Our starting design is a nanobody of 123 residues, set against a PemK/MazF family toxin from a type II toxin-antitoxin system of Halolamina. Every structure and every shift in binding that follows comes from computation, and none has been measured.

The target: MREIRNGDVIWSEDLYKDGNAGRPLLVIGNAEMTEHGMQFVCVNLTSRGYHEHSIAIKEGEYEDAPLPLESHALPWVFQTLSREHVRSYKTCIVAEKLRTITEAARSYLGREA

The starting nanobody: QVQLVETGGGLVQAGGSLRLSCAASGSTSGINAMGWFRQAPGKEREFVATINFDKDKAYYADSVKGRFTISRDNGKNMVYLQMHSLKPEDTAIYYCAAFGSLSNDDGTYYEYWGQGTQVTVSS

Structure prediction before any mutation:
Amino acid sequence: MREIRNGDVIWSEDLYKDGNAGRPLLVIGNAEMTEHGMQFVCVNLTSRGYHEHSIAIKEGEYEDAPLPLESHALPWVFQTLSREHVRSYKTCIVAEKLRTITEAARSYLGREA
Amino acid sequence: QVQLVETGGGLVQAGGSLRLSCAASGSTSGINAMGWFRQAPGKEREFVATINFDKDKAYYADSVKGRFTISRDNGKNMVYLQMHSLKPEDTAIYYCAAFGSLSNDDGTYYEYWGQGTQVTVSS
């Protein structure tokens, strides 16, 4: 597996679900832990654009193969994933789109209701 | 609960043609895209072509554009890969894949893989 970088879309399997199910996650950051190694900060992707603040990733915004399903980033939905839980690399997005999604994700941090 | 069976692989001389077929069975109503991937010995599996059922649009790896065509039947049961102008570097096991998601918005994607069919292109 290639070195995982910001902008990569990775596959994370849910251990309690069918072996054919998983979650594509967009890597937007990392933290290196002395005892636990690299942790990746990700936002969730979904194939449904129901949320008004989701950000669609268009076919021209992938630097590698496009995801087979229409996909949308959910910049308010964060997950941290250790390297041992990364099942596979799927693709990566262009730098401009990564910046857009990352800025949106940042805008939700510390926001007051 | 989706089974995929590839057929049509074989030995062919460079410049030749092959047509791969993939039959899907089981709970196929949840499939939203299908495609072909390939793996040469000692290499990672790589994207070849996909077809998105909702947009009715095909996507190809740069290495196969203009030579390969992906198509499907109307029932989401069959997908095909027509390969022309084959080159020795096209030699690989070709895997059919199917992709789906639930209608709810939980972020779960499904992918299913066939067992693969060997394509060997002699020079």
């Amino acid at each position: 597996m290639r070195e995982i970088r910001n902008g990569d879309v990775i596959w994370s399997e849910d251990l309690y679900k069918d072996g054919n199910a998983g979650r594509p996650l967009l890597v937007i950051g990392n933290a290196e832990m002395t005892e636990h190694g690299m942790q990746f900060v990700c936002v969730n992707l979904t194939s449904r654009g129901y949320h008004e603040h989701s950000i669609a990733i268009k076919e021209g915004e992938y630097e590698d193969a496009p995801l087979p399903l229409e996909s949308h980033a959910l910049p308010w939905v964060f997950q941290t994933l250790s390297r041992e839980h990364v099942r596979s690399y799927k693709t990566c997005i262009v730098a401009e789109k990564l910046r857009t999604i990352t800025e949106a994700a940042r805008s939700y941090l510390g926001r007051e209701a | 609960q989706v089974q995929l069976v590839e057929t049509g692989g074989g030995l062919v001389q460079a410049g030749g043609s092959l047509r791969l077929s993939c039959a899907a069975s089981g709970s196929t109503s949840g499939i939203n895209a299908m495609g072909w991937f390939r793996q040469a010995p000692g290499k990672e599996r790589e994207f070849v072509a996909t077809i998105n059922f909702d947009k009715d649009k095909a996507y190809y790896a740069d290495s196969v554009k203009g030579r390969f065509t992906i198509s499907r039947d109307n029932g989401k049961n069959m997908v095909y890969l027509q390969m022309h102008s084959l080159k020795p570097e096209d030699t690989a096991i070709y895997y059919c894949a199917a992709f789906g998601s639930l209608s709810n918005d939980d972020g779960t994607y499904y992918e299913y893989w066939g067992q693969g069919t060997q394509v060997t292109v002699s020079s």

We number sequentially along each chain, without an antibody numbering scheme. The nanobody leans mostly on CDR3. Its Tyr109 lies among the target's Trp11, Pro24, Thr46, Ser47 and Leu69, and its Glu111 forms a salt bridge with the target's Lys90. CDR1, CDR2 and framework residue Phe47 line the target loop from Ala65 to Leu69.

Each candidate makes two changes to the incumbent, our best design so far. The residues we change are always the binder's, and those they touch are the target's.

## Candidate 1: positions 106 and 107

We begin with serine in place of Asp106 and threonine in place of Gly107, both in CDR3. The aspartate's backbone hydrogen-bonds to Arg23, while the glycine only grazes the surface near Thr46.

With these in place, predicted binding rises, and this becomes the incumbent. Ser106 hydrogen-bonds to Thr46 and Ser47 and rests against Arg48, and Thr107 packs on Thr46. The binder's Asp105 also gains a salt bridge to Arg23. The loop probably fits more closely, though we cannot divide the credit.

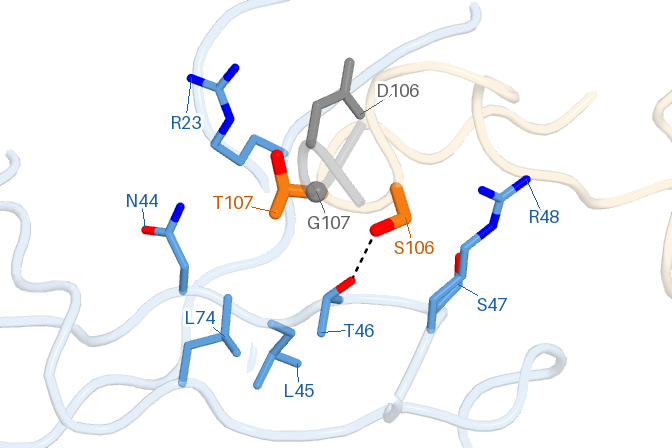
Serine replaces Asp106 and threonine replaces Gly107 near the target's Arg23, Thr46 and Ser47, with old side chains gray, new ones orange and target residues blue. Throughout, dashed lines are the polar contacts of just the one model drawn; only those that persist from model to model count as bonds in the text.

## Candidate 2: positions 33 and 102

Next comes arginine in place of Ala33 in CDR1, with valine in place of Leu102 in CDR3. The alanine sits against Pro68 and the leucine against Tyr16.

The variant behaves in the model as a badly compromised binder. Val102 keeps Tyr16, and Arg33 hydrogen-bonds to the Pro68 backbone, but the binder's Asn52 loses its own bond there and its Lys57 loses a salt bridge to Glu59. The long arginine may be crowding CDR2.

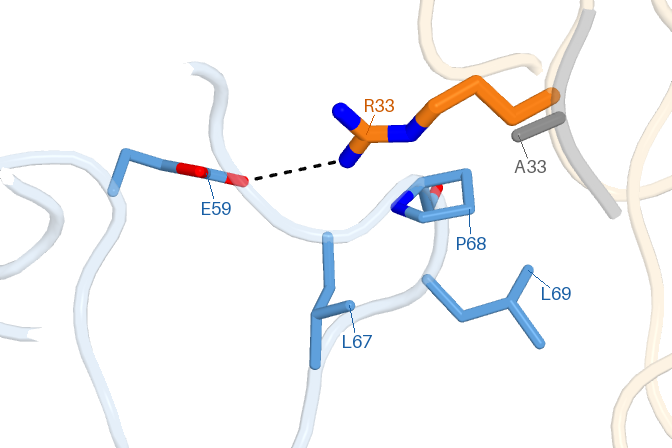
Arginine replaces Ala33 beside the target's Leu67, Pro68 and Leu69.

## Candidate 3: positions 102 and 112

Now take tyrosine in place of Leu102 and phenylalanine in place of Tyr112. The old residues touch Tyr16 and Asn20, respectively.

This form is predicted to perform far worse than the incumbent. Phe112 still meets Asn20, but the pose shifts, and Tyr102 reaches Pro24, Thr46, Ser47, Leu69 and Ser71. The binder's Tyr109 uses that same site in the incumbent, so the rings may be competing.

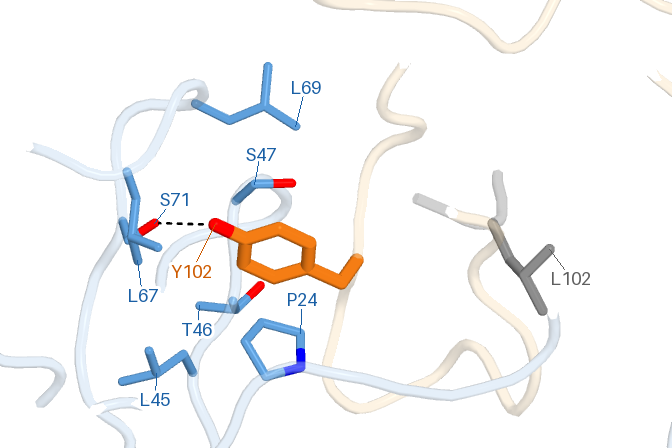
Tyrosine replaces Leu102 near the target's Pro24, Ser47 and Leu69, with the old binder laid onto the new pose.

## Candidate 4: positions 109 and 112

Here we have histidine in place of Tyr109 and leucine in place of Tyr112. Tyr109 packs around Pro24 and Leu69 and hydrogen-bonds to Gly22, Thr46, Ser47 and Ser71. Tyr112 rests on Asn20.

The computed verdict is strongly detrimental. Leu112 keeps its partner. His109 holds Gly22, Pro24 and Leu69 and touches Trp11, but no longer reaches Thr46, Ser47 or Ser71. A smaller, more polar ring plausibly underfills the site.

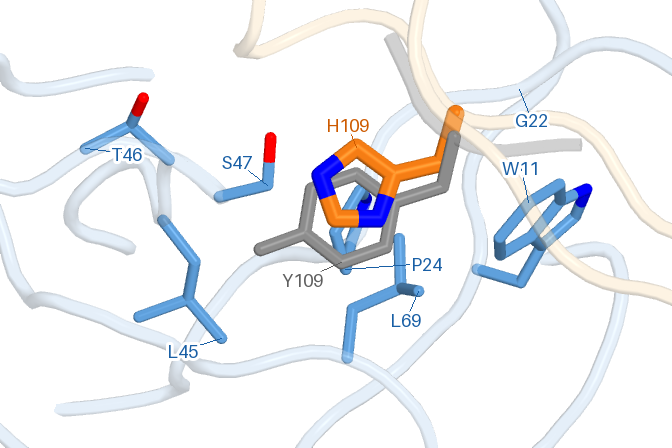
Histidine replaces Tyr109 among the target's Trp11, Pro24, Ser47 and Leu69.

## Candidate 5: positions 52 and 109

Consider arginine in place of Asn52 in CDR2, and tryptophan in place of Tyr109. The asparagine hydrogen-bonds to the Pro68 backbone, and the tyrosine occupies the site we just saw.

Predicted affinity stands above the incumbent's, so we carry both changes forward. Arg52 hydrogen-bonds to the backbone of Leu67, Pro68 and Leu69, a good use of its long reach and multiple donors. Trp109 gives up the tyrosine's side-chain hydrogen bonds but spans Trp11, Pro24, Ser47 and Leu67 through Leu69. That broad, largely nonpolar contact may compensate, although either change could be driving the gain.

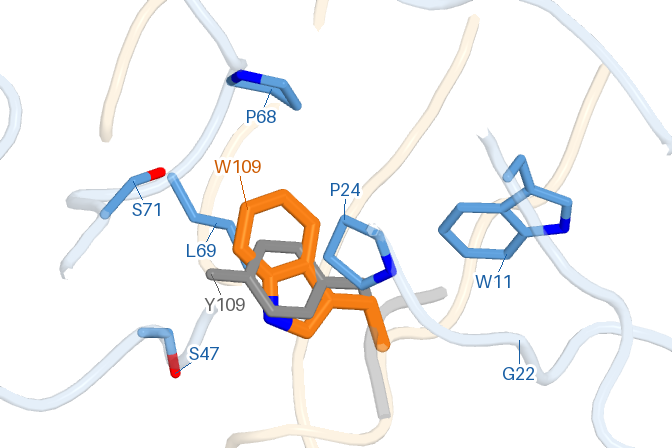
Tryptophan replaces Tyr109 among the target's Trp11, Pro24, Pro68 and Leu69.

## Candidate 6: positions 99 and 109

We turn to isoleucine in place of Phe99 and phenylalanine in place of Trp109. Both old rings cover Pro68 and Leu69, and the tryptophan extends to Trp11 and Pro24.

With this pair, the binder plausibly binds far worse, the model suggests. No reliable arrangement of the complex emerges, so we have no new contacts to read. Shrinking both side chains may remove too much hydrophobic support.

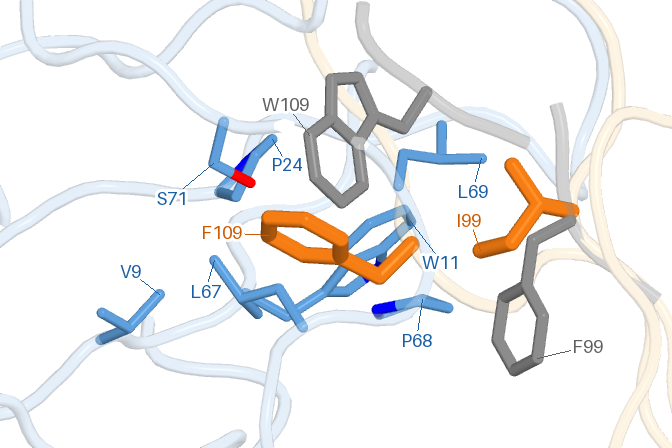
Isoleucine replaces Phe99 and phenylalanine replaces Trp109 near the target's Trp11, Pro68 and Leu69, with the variant laid onto the earlier pose.

## Candidate 7: positions 107 and 108

This time it is valine in place of Thr107 and tyrosine in place of Thr108. The first packs on Thr46, and the second skims Asp14 and Ala21 through Arg23.

With them in place, predicted binding falls. Val107 keeps Thr46, while Tyr108 hydrogen-bonds to Asp14 and lies against Leu15, Ala21 and Arg23. The added contacts leave the decline unexplained.

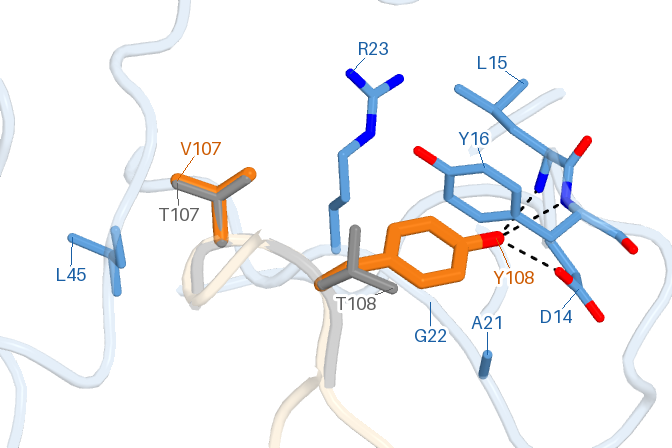
Valine replaces Thr107 and tyrosine replaces Thr108 near the target's Asp14, Leu15, Ala21 and Arg23.

## Candidate 8: positions 110 and 112

At the end of CDR3, we put asparagine in place of Tyr110 and lysine in place of Tyr112. These rings rest on Ala21 and Asn20.

The model treats this variant as a much weaker binder. Lys112 finds a salt bridge with Asp18, but Asn110 hardly reaches the target, and the pose moves. One new charge pair apparently cannot replace the packing of two rings.

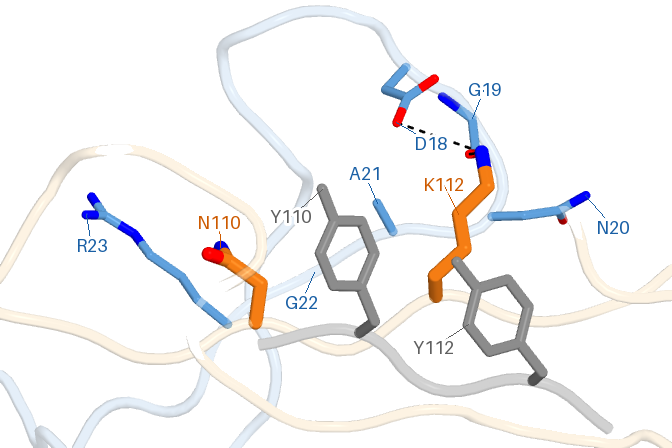
Asparagine replaces Tyr110 and lysine replaces Tyr112 near the target's Asp18, Asn20 and Ala21.

## Candidate 9: positions 100 and 102

Now we try threonine in place of Gly100 and aspartate in place of Leu102. In this incumbent they only brush Leu69 and Lys17.

The new form is predicted to perform on a par with the incumbent, which we keep. Both residues stay peripheral, and Asp102 forms no salt bridge with nearby Lys17 or Arg48. That probably explains the tolerance.

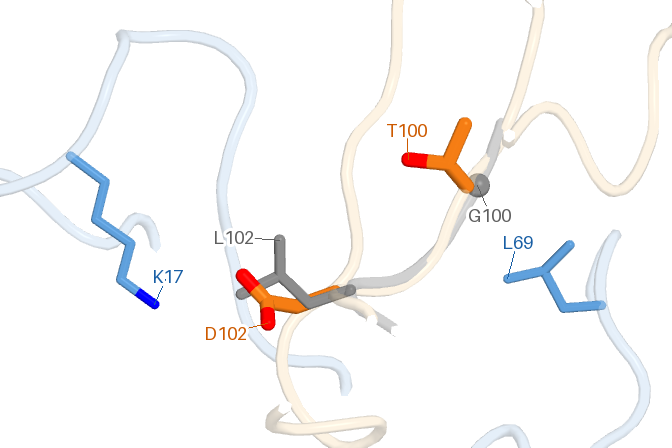
Threonine replaces Gly100 and aspartate replaces Leu102 near the target's Leu69 and Lys17.

## Candidate 10: positions 57 and 101

Next is isoleucine in place of Lys57 and threonine in place of Ser101. The lysine now has only slight contact with Glu59, while the serine hydrogen-bonds to Ser47.

The prediction comes back detrimental. Ile57 finds no lasting partner, and Thr101 loses the hydrogen bond despite keeping a hydroxyl. Its extra methyl may spoil the geometry, though the lost charge could also matter.

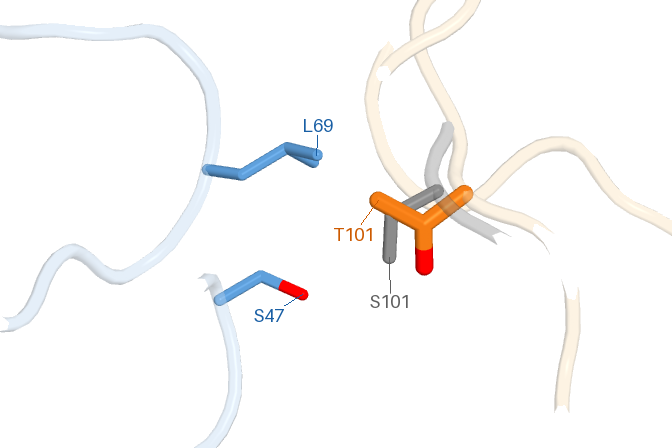
Threonine replaces Ser101 near the target's Ser47 and Leu69.

## Candidate 11: positions 107 and 110

Take serine in place of Thr107 and alanine in place of Tyr110, whose side chains lie against Thr46 and Ala21.

Expected affinity sits below the incumbent's. Both smaller residues make only glancing contact, so lost packing is the likely cost.

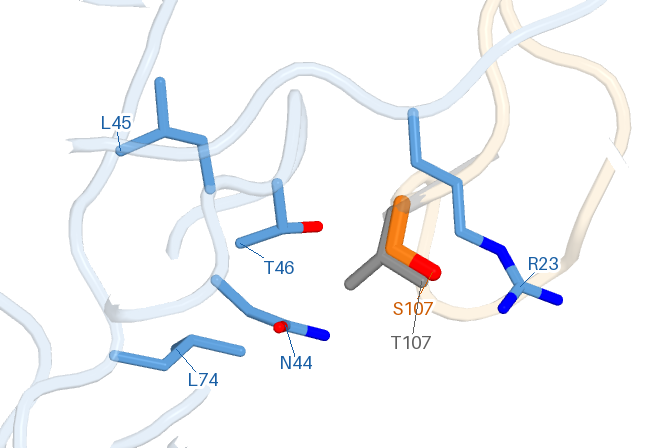
Serine replaces Thr107 near the target's Asn44, Leu45 and Thr46.

## Candidate 12: positions 100 and 107

Here are serine in place of Gly100, which grazes Leu69, and isoleucine in place of Thr107, which packs on Thr46.

By the model's account, this binder plausibly binds about the same, and the incumbent stays. Ser100 remains marginal, and Ile107 preserves the Thr46 contact. Position 107 seems able to do without its hydroxyl.

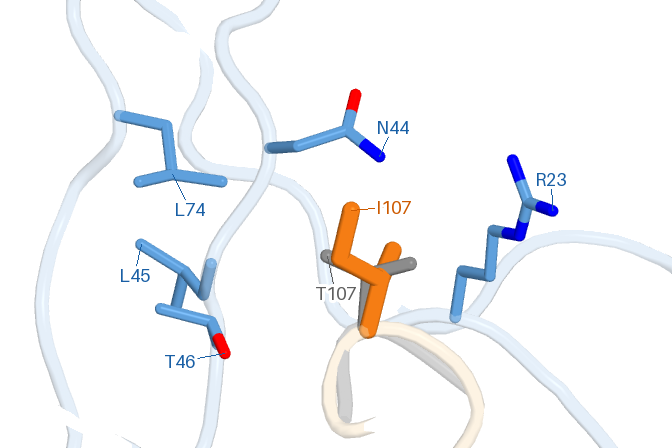
Isoleucine replaces Thr107 near the target's Leu45, Thr46 and Leu74.

## Candidate 13: positions 32 and 52

We move to lysine in place of Asn32 in CDR1 and tyrosine in place of Arg52. The asparagine just brushes Leu69, whereas the arginine grips the backbone from Leu67 to Leu69.

With these installed, computed binding falls sharply. Lys32 makes little contact, and Tyr52 merely rests on Leu69. Losing the arginine's hydrogen bonds is the likeliest reason.

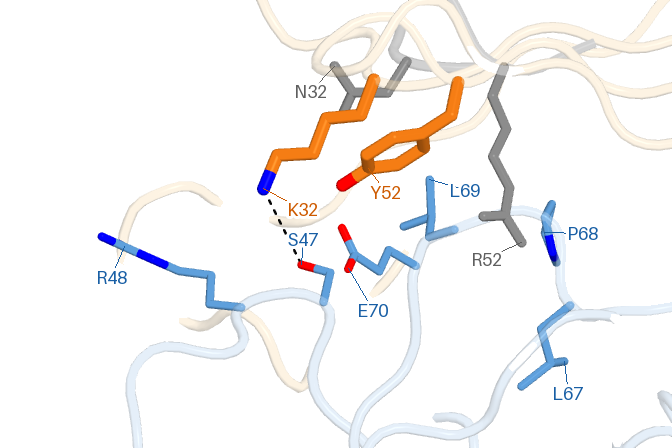
Tyrosine replaces Arg52 and lysine replaces Asn32 near the target's Ser47, Pro68 and Leu69.

## Candidate 14: positions 52 and 107

Now comes histidine in place of Arg52 and glutamine in place of Thr107. The old residues hold the Leu67 to Leu69 backbone and touch Thr46, respectively.

In the prediction, this variant behaves as a compromised binder. Gln107 keeps Thr46, touches Leu74 and hydrogen-bonds to Asn44. His52 still packs against the loop but bonds only to Pro68, and its shorter reach may outweigh the glutamine's additions.

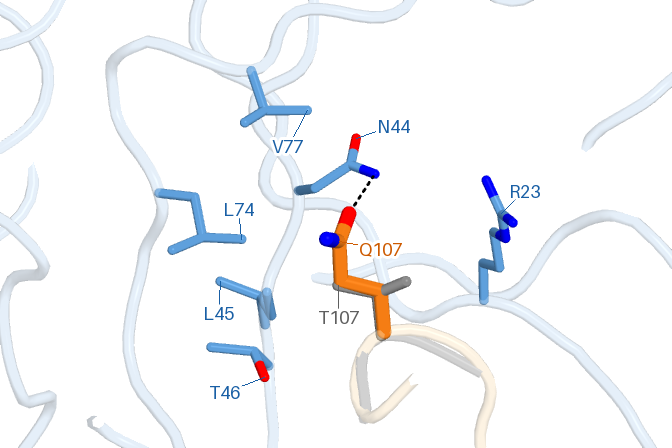
Glutamine replaces Thr107 near the target's Asn44, Thr46 and Leu74.

## Candidate 15: positions 106 and 111

Consider leucine in place of Ser106 and tryptophan in place of Glu111. The serine hydrogen-bonds to Thr46 and Ser47. The glutamate pairs with Lys90, lies on Trp11 and bonds to Asn20 through its backbone.

This form is expected to perform far worse than the incumbent. The pose shifts, with Leu106 against Arg48 and Tyr50, and Trp111 against Trp11, Gly22 and Lys90. The salt bridge and the serine's bond to Ser47 are gone, and hydrophobic bulk seems a poor substitute.

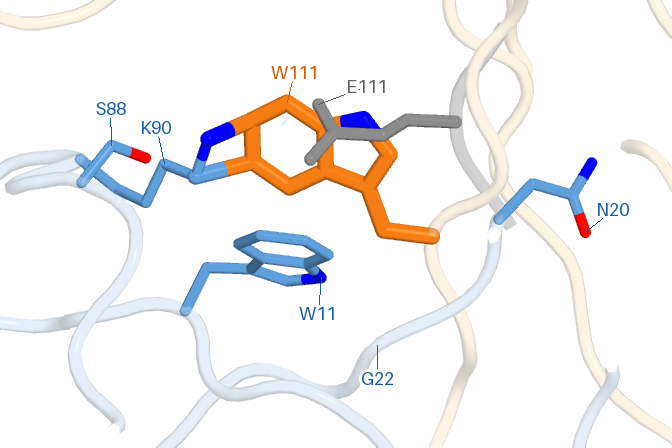
Tryptophan replaces Glu111 near the target's Trp11, Gly22 and Lys90.

## Candidate 16: positions 33 and 59

We put asparagine in place of Ala33 and serine in place of Tyr59 in CDR2. The alanine now lightly touches Pro68 and Leu69, and the tyrosine covers Glu59 and Pro66.

The modelled effect is severely detrimental. Ser59 scarcely reaches its neighbours. Asn33 hydrogen-bonds to the Pro68 backbone, while the binder's Arg52 loses its bonds to Leu67 and Pro68. As in candidate 2, a larger residue at 33 appears to compete with position 52.

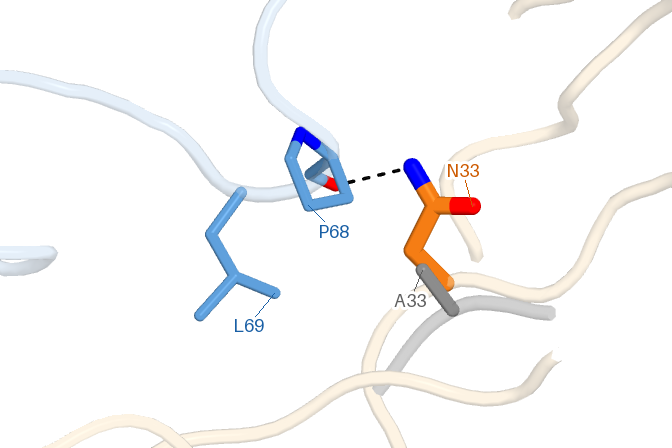
Asparagine replaces Ala33 beside the target's Pro68 and Leu69.

## Candidate 17: positions 59 and 110

Next we have glutamate in place of Tyr59 and tryptophan in place of Tyr110. The first tyrosine lies on the target's Glu59 and Pro66, the second on Ala21.

Predicted affinity stands level with the incumbent's, so neither change is kept. Both residues preserve their packing, which may be enough, even though the new glutamate brings a like charge close to the target's Glu59.

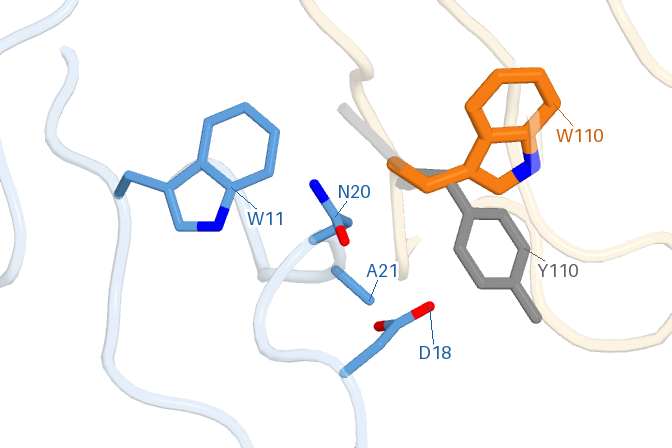
Tryptophan replaces Tyr110 near the target's Asn20 and Ala21.

## Candidate 18: positions 59 and 99

Take tryptophan in place of Tyr59, which meets Glu59 and Pro66, and methionine in place of Phe99, which meets Pro68 and Leu69.

The computation suggests that this binder holds the target far less well. It settles on no dependable pose, so contacts cannot tell us why. Candidate 6 also lost Phe99 and ended this way, which hints that the ring matters.

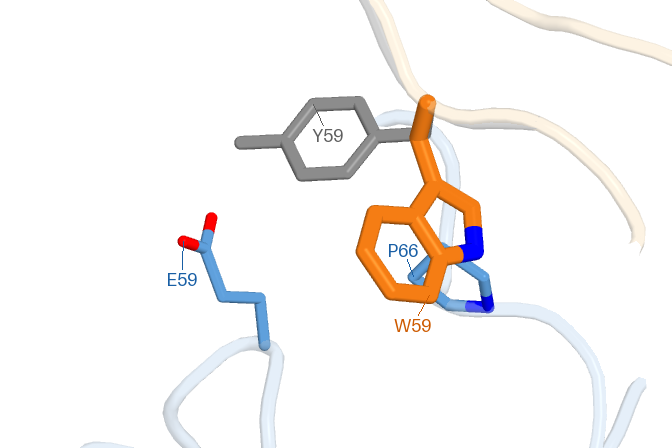
Tryptophan replaces Tyr59 near the target's Glu59 and Pro66, with the variant laid onto the earlier pose.

## Candidate 19: positions 106 and 111

Here it is threonine in place of Ser106 and leucine in place of Glu111. The old residues bond to Thr46 and Ser47, and to Asn20 and Lys90.

With these in place, predicted binding drops steeply. The pose shifts, Thr106 meets Tyr50 and His51, and Leu111 lies on Trp11 and Gly22. Candidate 15 also removed the salt bridge, making it a shared suspect, but both candidates replace the serine too.

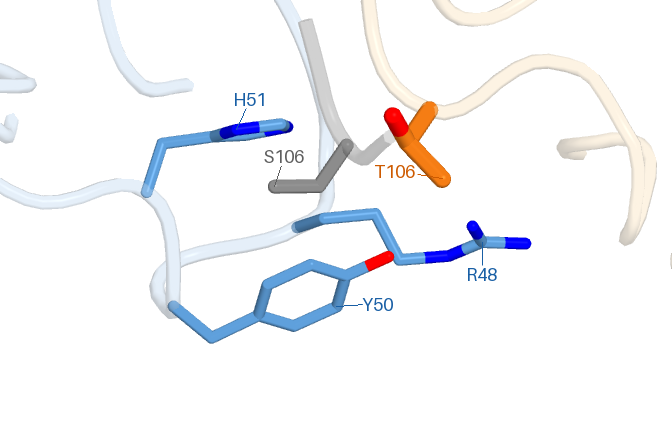
Threonine replaces Ser106 near the target's Arg48, Tyr50 and His51, with the old binder laid onto the new pose.

## What this target asks of a binder

The best design is candidate 5, carrying Arg52, Ser106, Thr107 and Trp109. It is predicted to bind far better than the start, and its interface is modelled with confidence.

Its sequence: QVQLVETGGGLVQAGGSLRLSCAASGSTSGINAMGWFRQAPGKEREFVATIRFDKDKAYYADSVKGRFTISRDNGKNMVYLQMHSLKPEDTAIYYCAAFGSLSNDSTTWYEYWGQGTQVTVSS

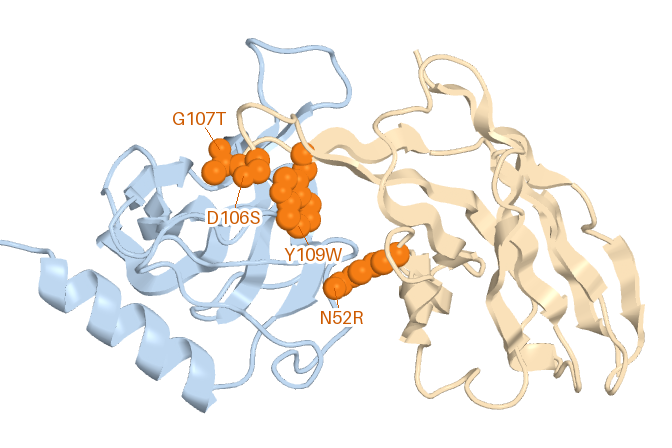
The final complex has the target in pale blue, the binder in pale orange and the side chains that differ from the start as orange spheres.

Because the changes came in pairs, our lessons about single positions are inferences. The predictions favor a large aromatic at binder position 109, between the target's Trp11, Pro24 and Leu69, with Phe99 covering the target's Pro68 and Leu69. They favor arginine at 52 to bond to that loop's backbone, and glutamate at 111 opposite the target's Lys90.

Along the target's Thr46 and Ser47, they favor small serines at binder positions 101 and 106, and threonine or isoleucine at 107. Binder positions 59 and 110 seem to need enough side chain to keep packing, and 112 is best left as tyrosine, while 100 tolerates small polar residues.

The predictions disfavor enlarging the binder's Ala33, putting a competing ring at 102, shrinking the central aromatics, and trading the polar anchors at 52, 106 and 111 for hydrophobic bulk. On this target, a new contact seems to offer little when it displaces an established one.